# Redesigning a minibinder against a DUF4911 domain-containing protein

The target was a bacterial DUF4911 domain-containing protein.

Target sequence: MFYNEYAMIIYVKLKDPSNTVYFQSIIGTYSHLAWTRTEDAKEGLIKIISTNERVDEVKELLRNLKDEIEFEEVKI

Starting binder: SRRREEIRSRAQRIVELLARALKEPGNQEVISEIEALMREFLEIIKNEPEVAAEVRENVRDQLDKFLSEGATSDTVSAAAIALNAVVIELQ

Predicted complex (target, then binder):
């Protein structure tokens, strides 16, 4: 359970995949909360890696970011 | 492979110690062990082809930050996140 206890993964899908670099640049200013990788550039699918201690802060950041970028959390 | 398992195990061990450092702030024995393991890990993954370059670069950046700035809530979390990316990569 170490991976699930300390590593938390969130997947998001951007409505407009051209916002991928911008989305990642915003999250990148919060390296203490999360790190992101593009999973599928054409579909705008992004993996967000965080920890169990920080994931609630990541979700708040994502909630606030919805004011600027359209995306949805998805299950993979 | 044994190489993948070794790297994954080393990353997990450092993450465990980082979590302990958060629970025991000021435990210099734990922090010193983390620093030693981080320096060793950076050499191990420097040119590791099984770990993508962007993952290796982020590990280098966040571990170097921990080593230069010391253990804070932010440097601990950033290092753990970077190392967890390695663990995920090598599952």
């Amino acid at each position: 359970m170490f991976y699930n206890e300390y590593a938390m993964i969130i997947y998001v899908k951007l409505k407009d995949p051209s916002n991928t670099v911008y989305f990642q640049s915003i999250i990148g200013t919060y390296s203490h909360l999360a790190w992101t990788r593009t999973e599928d550039a054409k579909e705008g699918l992004i993996k967000i890696i965080s920890t169990n201690e920080r994931v609630d802060e990541v979700k708040e950041l994502l909630r606030n970011l919805k004011d600027e970028i359209e995306f949805e959390e998805v299950k993979i | 492979s044994r190489r993948r398992e070794e790297i994954r195990s080393r990353a997990q061990r450092i993450v465990e110690l980082l979590a302990r450092a958060l629970k025991e702030p000021g435990n210099q024995e734990v922090i010193s062990e983390i620093e030693a393991l981080m320096r060793e890990f950076l050499e191990i993954i420097k040119n590791e082809p099984e770990v993508a370059a962007e993952v290796r670069e982020n590990v280098r950046d966040q571990l170097d930050k921990f080593l230069s700035e010391g253990a804070t809530s932010d440097t601990v979390s950033a290092a753990a996140i970077a190392l967890n990316a390695v663990v995920i990569e090598l599952q």

All structures and binding effects here were computed, and would need experiments to confirm them.

## Round 1

With p.Ser73Tyr in the binder, predicted binding stayed about level. Ser73, on helix 4, had hydrogen-bonded to target Arg54. The tyrosine instead lay against that arginine and hydrogen-bonded to target Glu53, apparently an even trade. The starting design remained the reference, the best design so far.

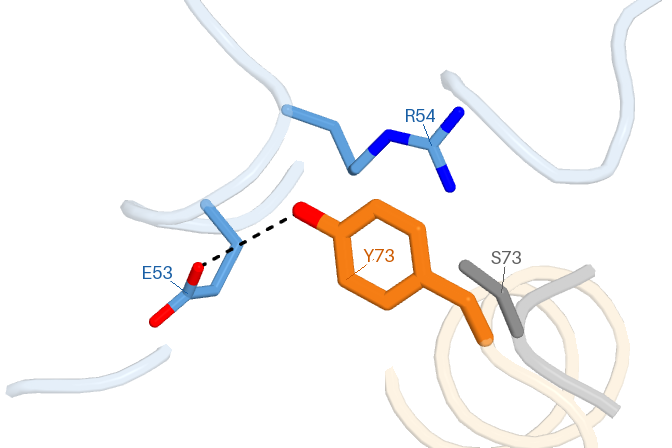
p.Ser73Tyr, with the old side chain gray, the new one orange, and target Glu53 and Arg54 blue. Throughout, dashed lines are the polar contacts of just the one model drawn; the discussion ignores those that don't recur across predictions.

## Round 2

Together, p.Ile81Phe and p.Ala85Glu appeared highly unfavorable to predicted binding. On helix 4, Ile81 had nestled among target Leu33, Ala34, Trp35, Ile49, Ser50 and Thr51, with Ala85 against the same tryptophan. The variant could not be placed reliably and was dropped. Extra bulk or charge on this largely nonpolar patch may have been responsible.

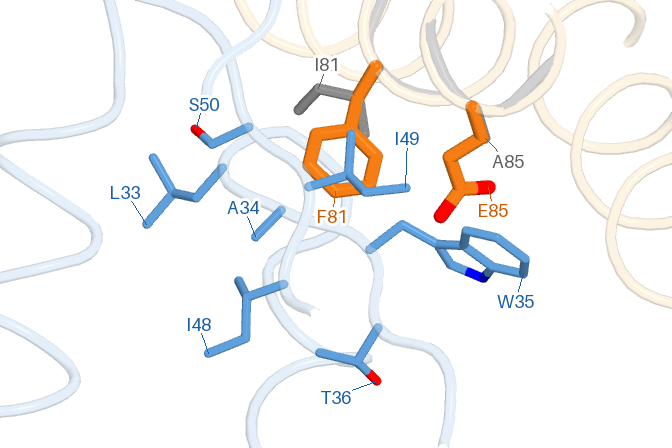
p.Ile81Phe and p.Ala85Glu laid onto the reference pose, near target Leu33, Trp35 and Ile49.

## Round 3

Modelled engagement by the p.Asp74Ser and p.Glu89Arg variant waned sharply. Binder Asp74 and Glu89 had formed salt bridges with target Arg54 and Arg37, respectively. No convincing complex emerged, plausibly because one acid was removed and the other became a positive charge facing an arginine. Neither change was kept.

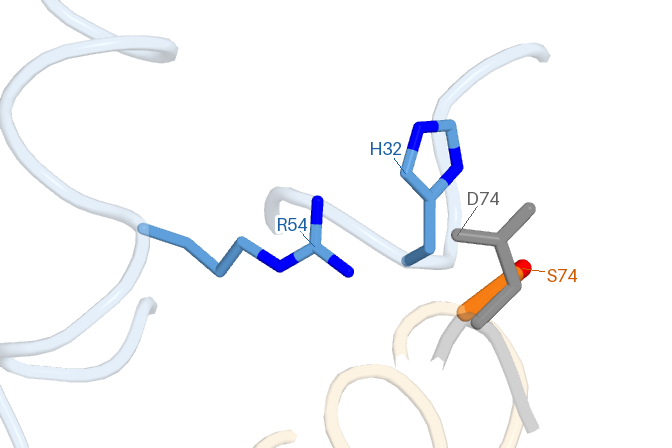
p.Asp74Ser laid onto the reference pose, beside target His32 and Arg54.

## Round 4

Per the model, binding after p.Gln12Met, p.Ser77Gln and p.Ala85Asp moved far downward, so the reference stood. Binder Gln12 had lacked a steady partner, while Ser77 had rested against target His32 and Arg54. The variant's position was uncertain, but a second failure with an acid at position 85 suggested that charge suited target Trp35 poorly.

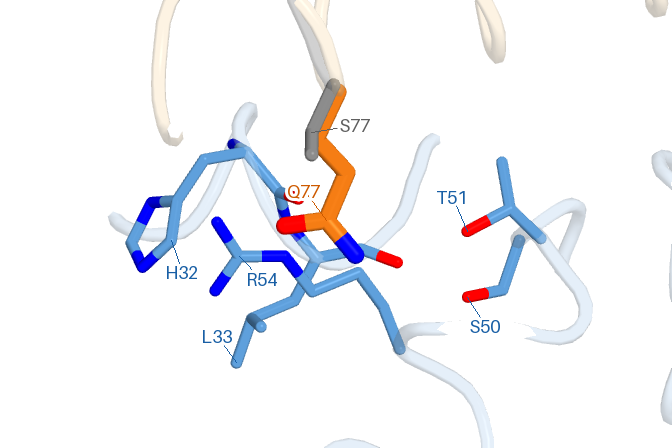
p.Ser77Gln laid onto the reference pose, near target His32, Leu33 and Arg54.

## Round 5

With p.Ala19Val, p.Val55Leu and p.Ser73Gln, predicted binding went down. Binder Val19 still met target Tyr6, but Leu55 kept only target Trp35, losing Arg37. Binder Gln73 merely grazed target Arg54, where serine had hydrogen-bonded. Looser contact with both arginines may explain the decline, and the changes were discarded.

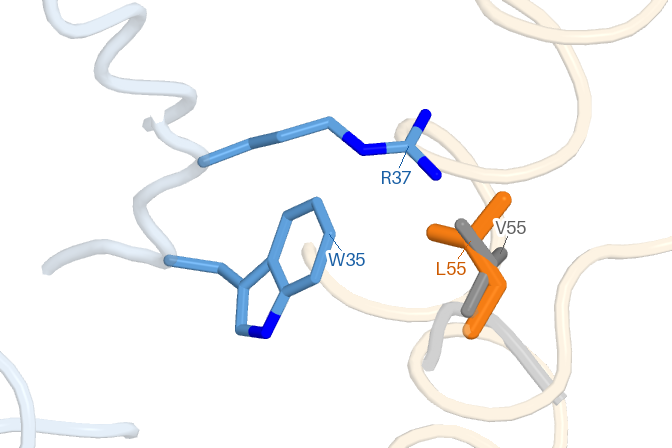
p.Val55Leu beside target Trp35 and Arg37.

## Round 6

Placed in the reference, p.Glu16Lys and p.Glu54Gln seemed very unfavorable to computed binding and were rejected. Binder Lys16 only brushed target Met1. On helix 3, Glu54 had lain against target Trp35 and formed a salt bridge with Arg37. Neutral glutamine kept just the tryptophan contact, so the missing charge pair was a plausible contributor.

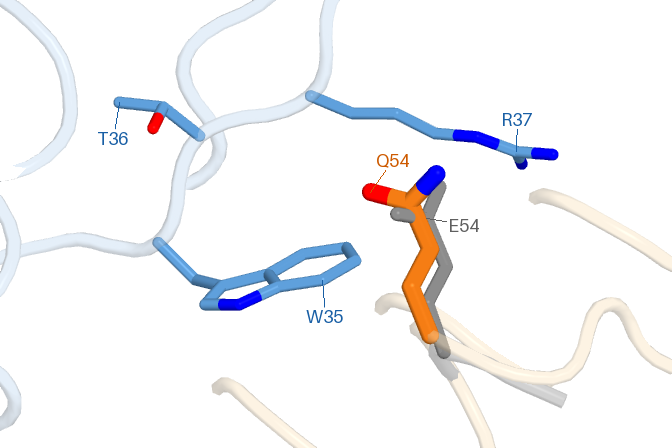
p.Glu54Gln beside target Trp35, Thr36 and Arg37.

## Round 7

Predicted engagement by the p.Gln12Asn variant intensified, and it became the reference. Gln12, on helix 1, had made no steady contact. The shorter asparagine lightly touched target Tyr3, and binder Val87 now settled against that ring too. The gain may have come from a better fit around the target's N-terminus.

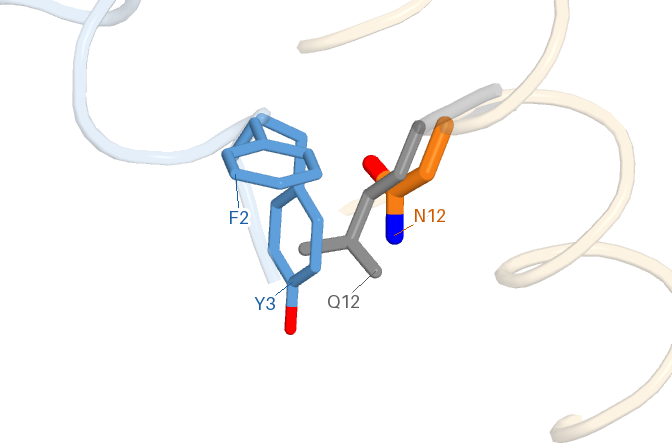
p.Gln12Asn beside target Phe2 and Tyr3.

## Round 8

Modelled binding after p.Val15Ile, p.Glu54Tyr and p.Asn84Phe moved downward, leaving the reference in place. Binder Phe84 reached target Tyr3, Tyr6, Ala7, Ile49 and Thr51, where asparagine had met only Ala7. However, binder Ile15 only skimmed target Tyr3 and Tyr6, and Tyr54 gave up the salt bridge to target Arg37. Those losses may have outweighed the broader packing.

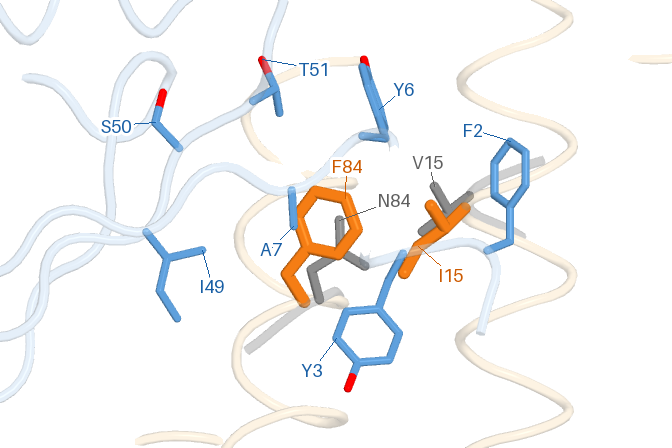
p.Asn84Phe and p.Val15Ile near target Tyr3, Tyr6, Ala7 and Ile49.

## Round 9

With p.Glu54Asp alone, predicted binding fell steeply, and the change was not kept. The shorter acid retained target Trp35 and the Arg37 salt bridge, but no longer lay along the arginine. Binder Val87 also lost target Tyr3. These modest differences did not readily explain so large a drop.

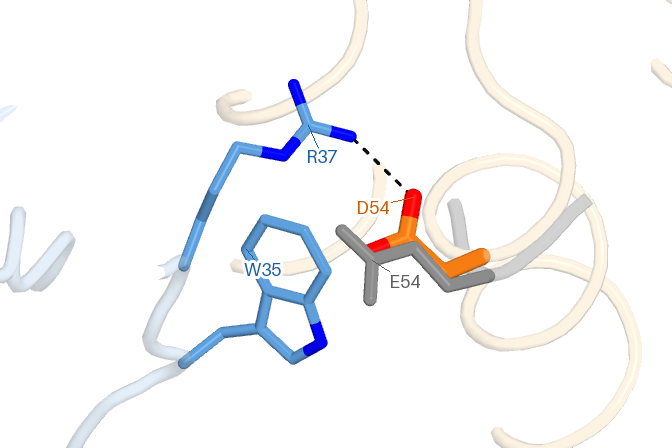
p.Glu54Asp beside target Trp35 and Arg37.

## Round 10

The pair p.Ala78Glu and p.Ile81Lys looked strongly unfavorable to predicted binding and was set aside. Binder Ala78 had sat at the edge of target Ser31 and His32, and Ile81 in the nonpolar patch. No dependable arrangement was found, perhaps because burying a lysine there was too costly.

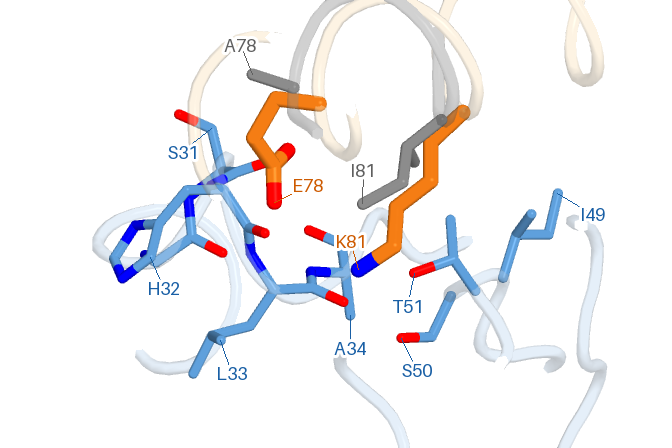
p.Ile81Lys and p.Ala78Glu laid onto the reference pose, near target Ser31, His32, Leu33 and Ile49.

## Round 11

Computed engagement by the p.Met38Ile and p.Asn84Leu variant strengthened, and both changes entered the reference. Binder Leu84 added target Tyr6 to the existing Ala7 contact, and binder Gln91 gained a hydrogen bond to target Tyr3, although Ser73 and Ile81 shed some contacts. Position 38 had no steady partner before or after. Leucine's nonpolar packing was thus the likelier cause, though it was not tested alone.

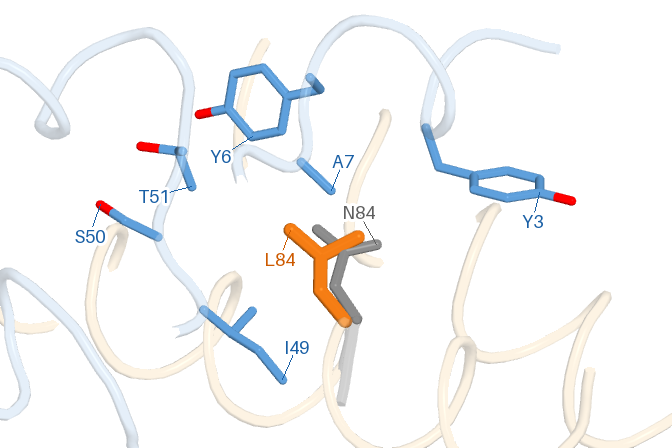
p.Asn84Leu near target Tyr3, Tyr6 and Ala7.

## Round 12

Per the model, binding after p.Ala52Pro, p.Glu54Asp and p.Ile81Trp moved sharply downward. Binder Pro52, like alanine, hardly reached target Arg37, while Asp54 kept only its salt bridge. Trp81 hydrogen-bonded to the backbone of target Ser31 but lost Leu33, suggesting that the large ring sat differently in the patch. None was carried forward.

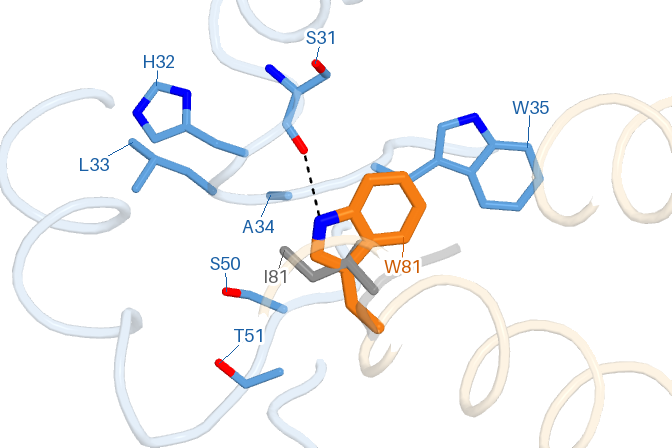
p.Ile81Trp near target Ser31, Leu33, Ala34 and Trp35.

## Round 13

With p.Ser77Leu, p.Ile81Tyr and p.Ile88Thr, predicted binding dropped far below the reference, which stood. Binder Ser77 had hydrogen-bonded to target Arg54, which a leucine side chain cannot do, and Ile88 had covered target Ile9 and Ile49, a poorer match for polar threonine. Without a trustworthy complex, these explanations remained conjecture, as did crowding by Tyr81.

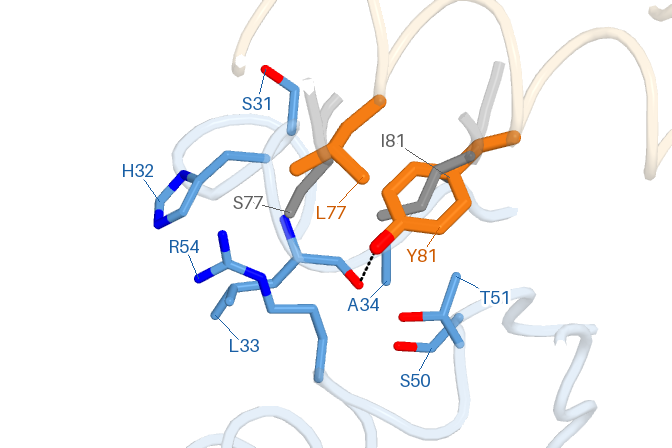
p.Ile81Tyr and p.Ser77Leu near target His32, Leu33, Ser50 and Arg54.

## Round 14

Combining p.Glu54Gln, p.Ile81Tyr and p.Ile88Val seemed severely unfavorable to modelled binding, and the set was dropped. It removed the charge facing target Arg37, enlarged the residue against target Leu33 and trimmed the one against target Ile9. Any of these could have mattered, and the binder had no well-defined placement.

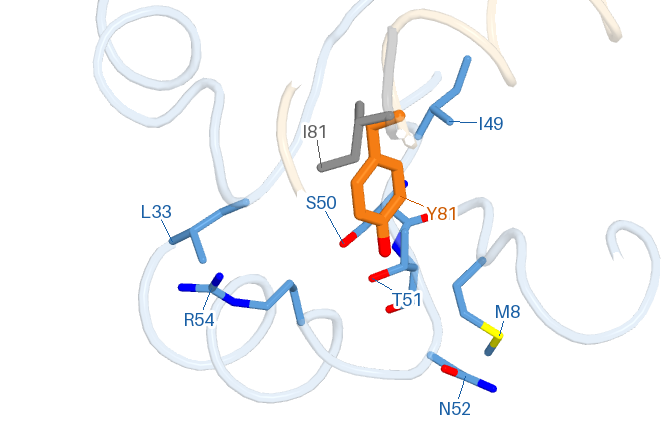
p.Ile81Tyr laid onto the reference pose, near target Leu33, Ile49 and Ser50.

## Round 15

Predicted engagement by the p.Leu22Glu, p.Glu54Asp and p.Gln62Phe variant intensified, making it the reference. Binder Leu22 had only grazed target Tyr6 and Glu53, whereas glutamate formed a salt bridge with target Arg54. Phe62 firmed up a faint contact with target Ser31. Binder Asn12 now lay against target Met1 and Phe2, hydrogen-bonding to the latter's backbone.

Binder Asp54 kept its bridge to target Arg37 but lost its packing. Since that change had fared badly alone, its companions or the newer background probably compensated.

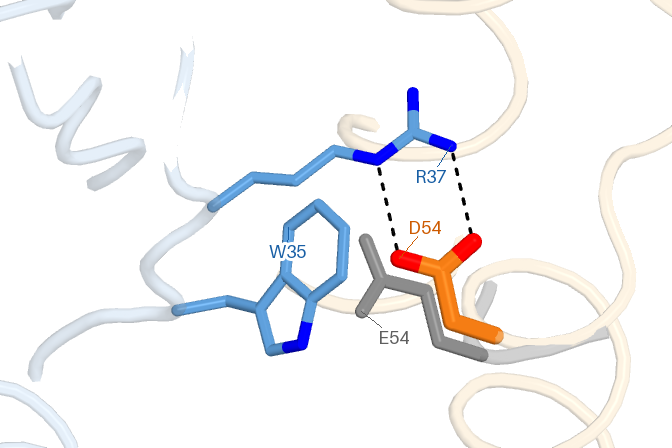
p.Glu54Asp next to target Trp35 and Arg37.

## Round 16

Computed binding after p.Val15Ile and p.Ala19Ser moved far downward, and neither was retained. Binder Val15 and Ala19 had each touched target Phe2 and Tyr6, but their replacements kept only Tyr6. Binder Asn12 also lost its hydrogen bonds to the target backbone. This face of helix 1 apparently needed small, nonpolar side chains to accommodate Phe2.

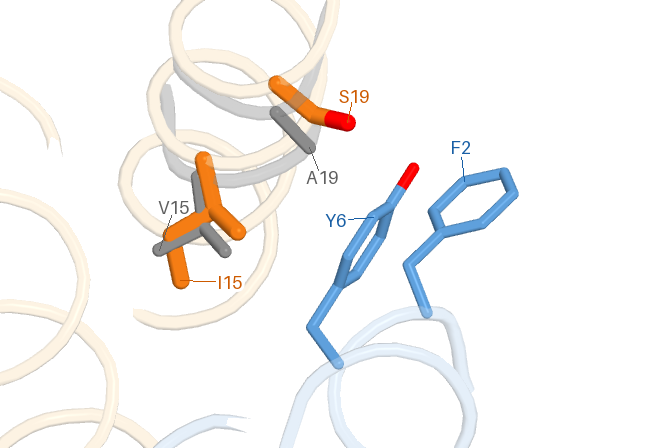
p.Ala19Ser and p.Val15Ile beside target Phe2 and Tyr6.

## Round 17

With p.Glu16Tyr and p.Val55Leu, predicted binding essentially stayed put, as did the reference. Binder Tyr16 still met target Phe2, and Leu55 still met target Trp35. Elsewhere, gains and losses seemed to cancel: binder Arg8 hydrogen-bonded to target Tyr3, for instance, while binder Asn58 left Trp35.

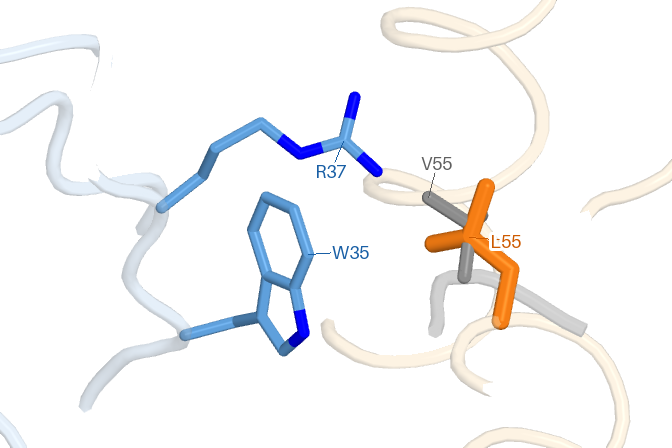
p.Val55Leu next to target Trp35 and Arg37.

## Round 18

On its own, p.Glu16Leu appeared highly unfavorable to predicted binding and was rejected. Leucine touched target Phe2 as glutamate had, but binder Asn12 lost its hold on target Met1 and Phe2. The cost may therefore have been indirect. Loss of charge alone was an unlikely cause, since tyrosine had been tolerated in round 17.

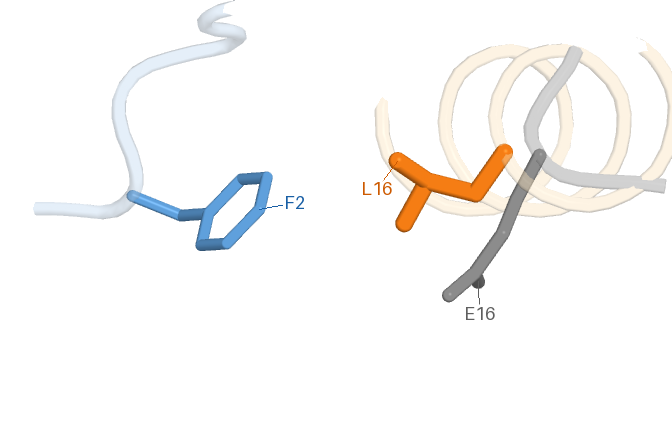
p.Glu16Leu beside target Phe2.

## Round 19

Modelled engagement by the p.Glu22Asp variant waned, so glutamate stayed. Aspartate, one methylene shorter, lost the salt bridge to target Arg54 and sat near the like charge of target Glu53. Binder Asn12 again lost contacts with target Met1 and Phe2. Reach, as well as charge, seemed to matter here.

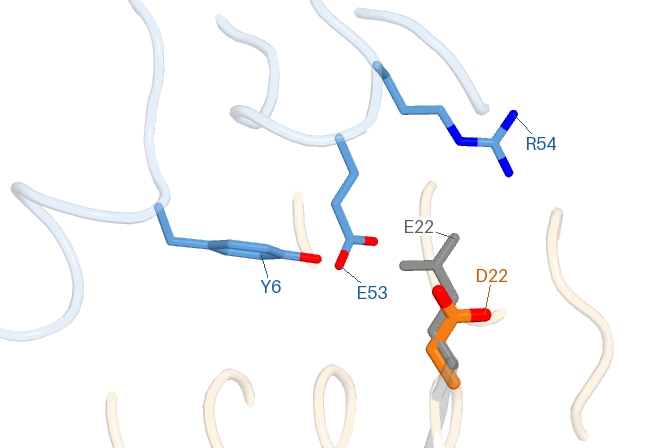
p.Glu22Asp near target Tyr6, Glu53 and Arg54.

## The final design

The best design came from round 15 and was predicted to bind far better than the start, with a confidently modelled interface. It carried p.Gln12Asn, p.Leu22Glu, p.Met38Ile, p.Glu54Asp, p.Gln62Phe and p.Asn84Leu.

Final binder: SRRREEIRSRANRIVELLARAEKEPGNQEVISEIEALIREFLEIIKNEPEVAADVRENVRDFLDKFLSEGATSDTVSAAAIALLAVVIELQ

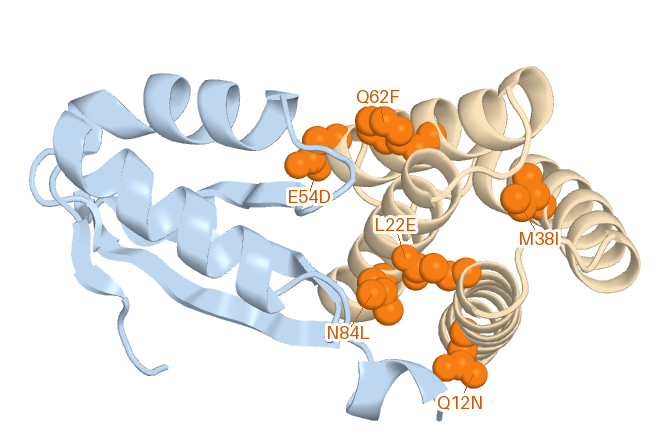
The final complex, with the target pale blue, the binder pale orange and side chains differing from the start as orange spheres.

## What this target wants from a binder

The predictions favored a nonpolar center on binder helix 4: Ile81 against target Leu33, Ala34 and Trp35, Ala85 against Trp35, Leu84 against Tyr3, Tyr6 and Ala7, and Ile88 against Ile9 and Ile49. Every variant with an aromatic or lysine at 81, or an acid at 85, fared much worse, though each carried other changes too.

Around that center, they favored acids facing the target's arginines: binder Glu22, long enough to reach Arg54, and binder positions 54 and 89 opposite Arg37. At 54, glutamate beat aspartate in the only direct comparison, even though the final design carried aspartate.

On helix 1, they favored Asn12 hydrogen-bonding to the target's N-terminal backbone, with compact Val15 and Ala19 against target Phe2 and Tyr6. They argued against leucine at binder position 16, and predicted binding fell whenever Asn12 lost its hold on that end of the target.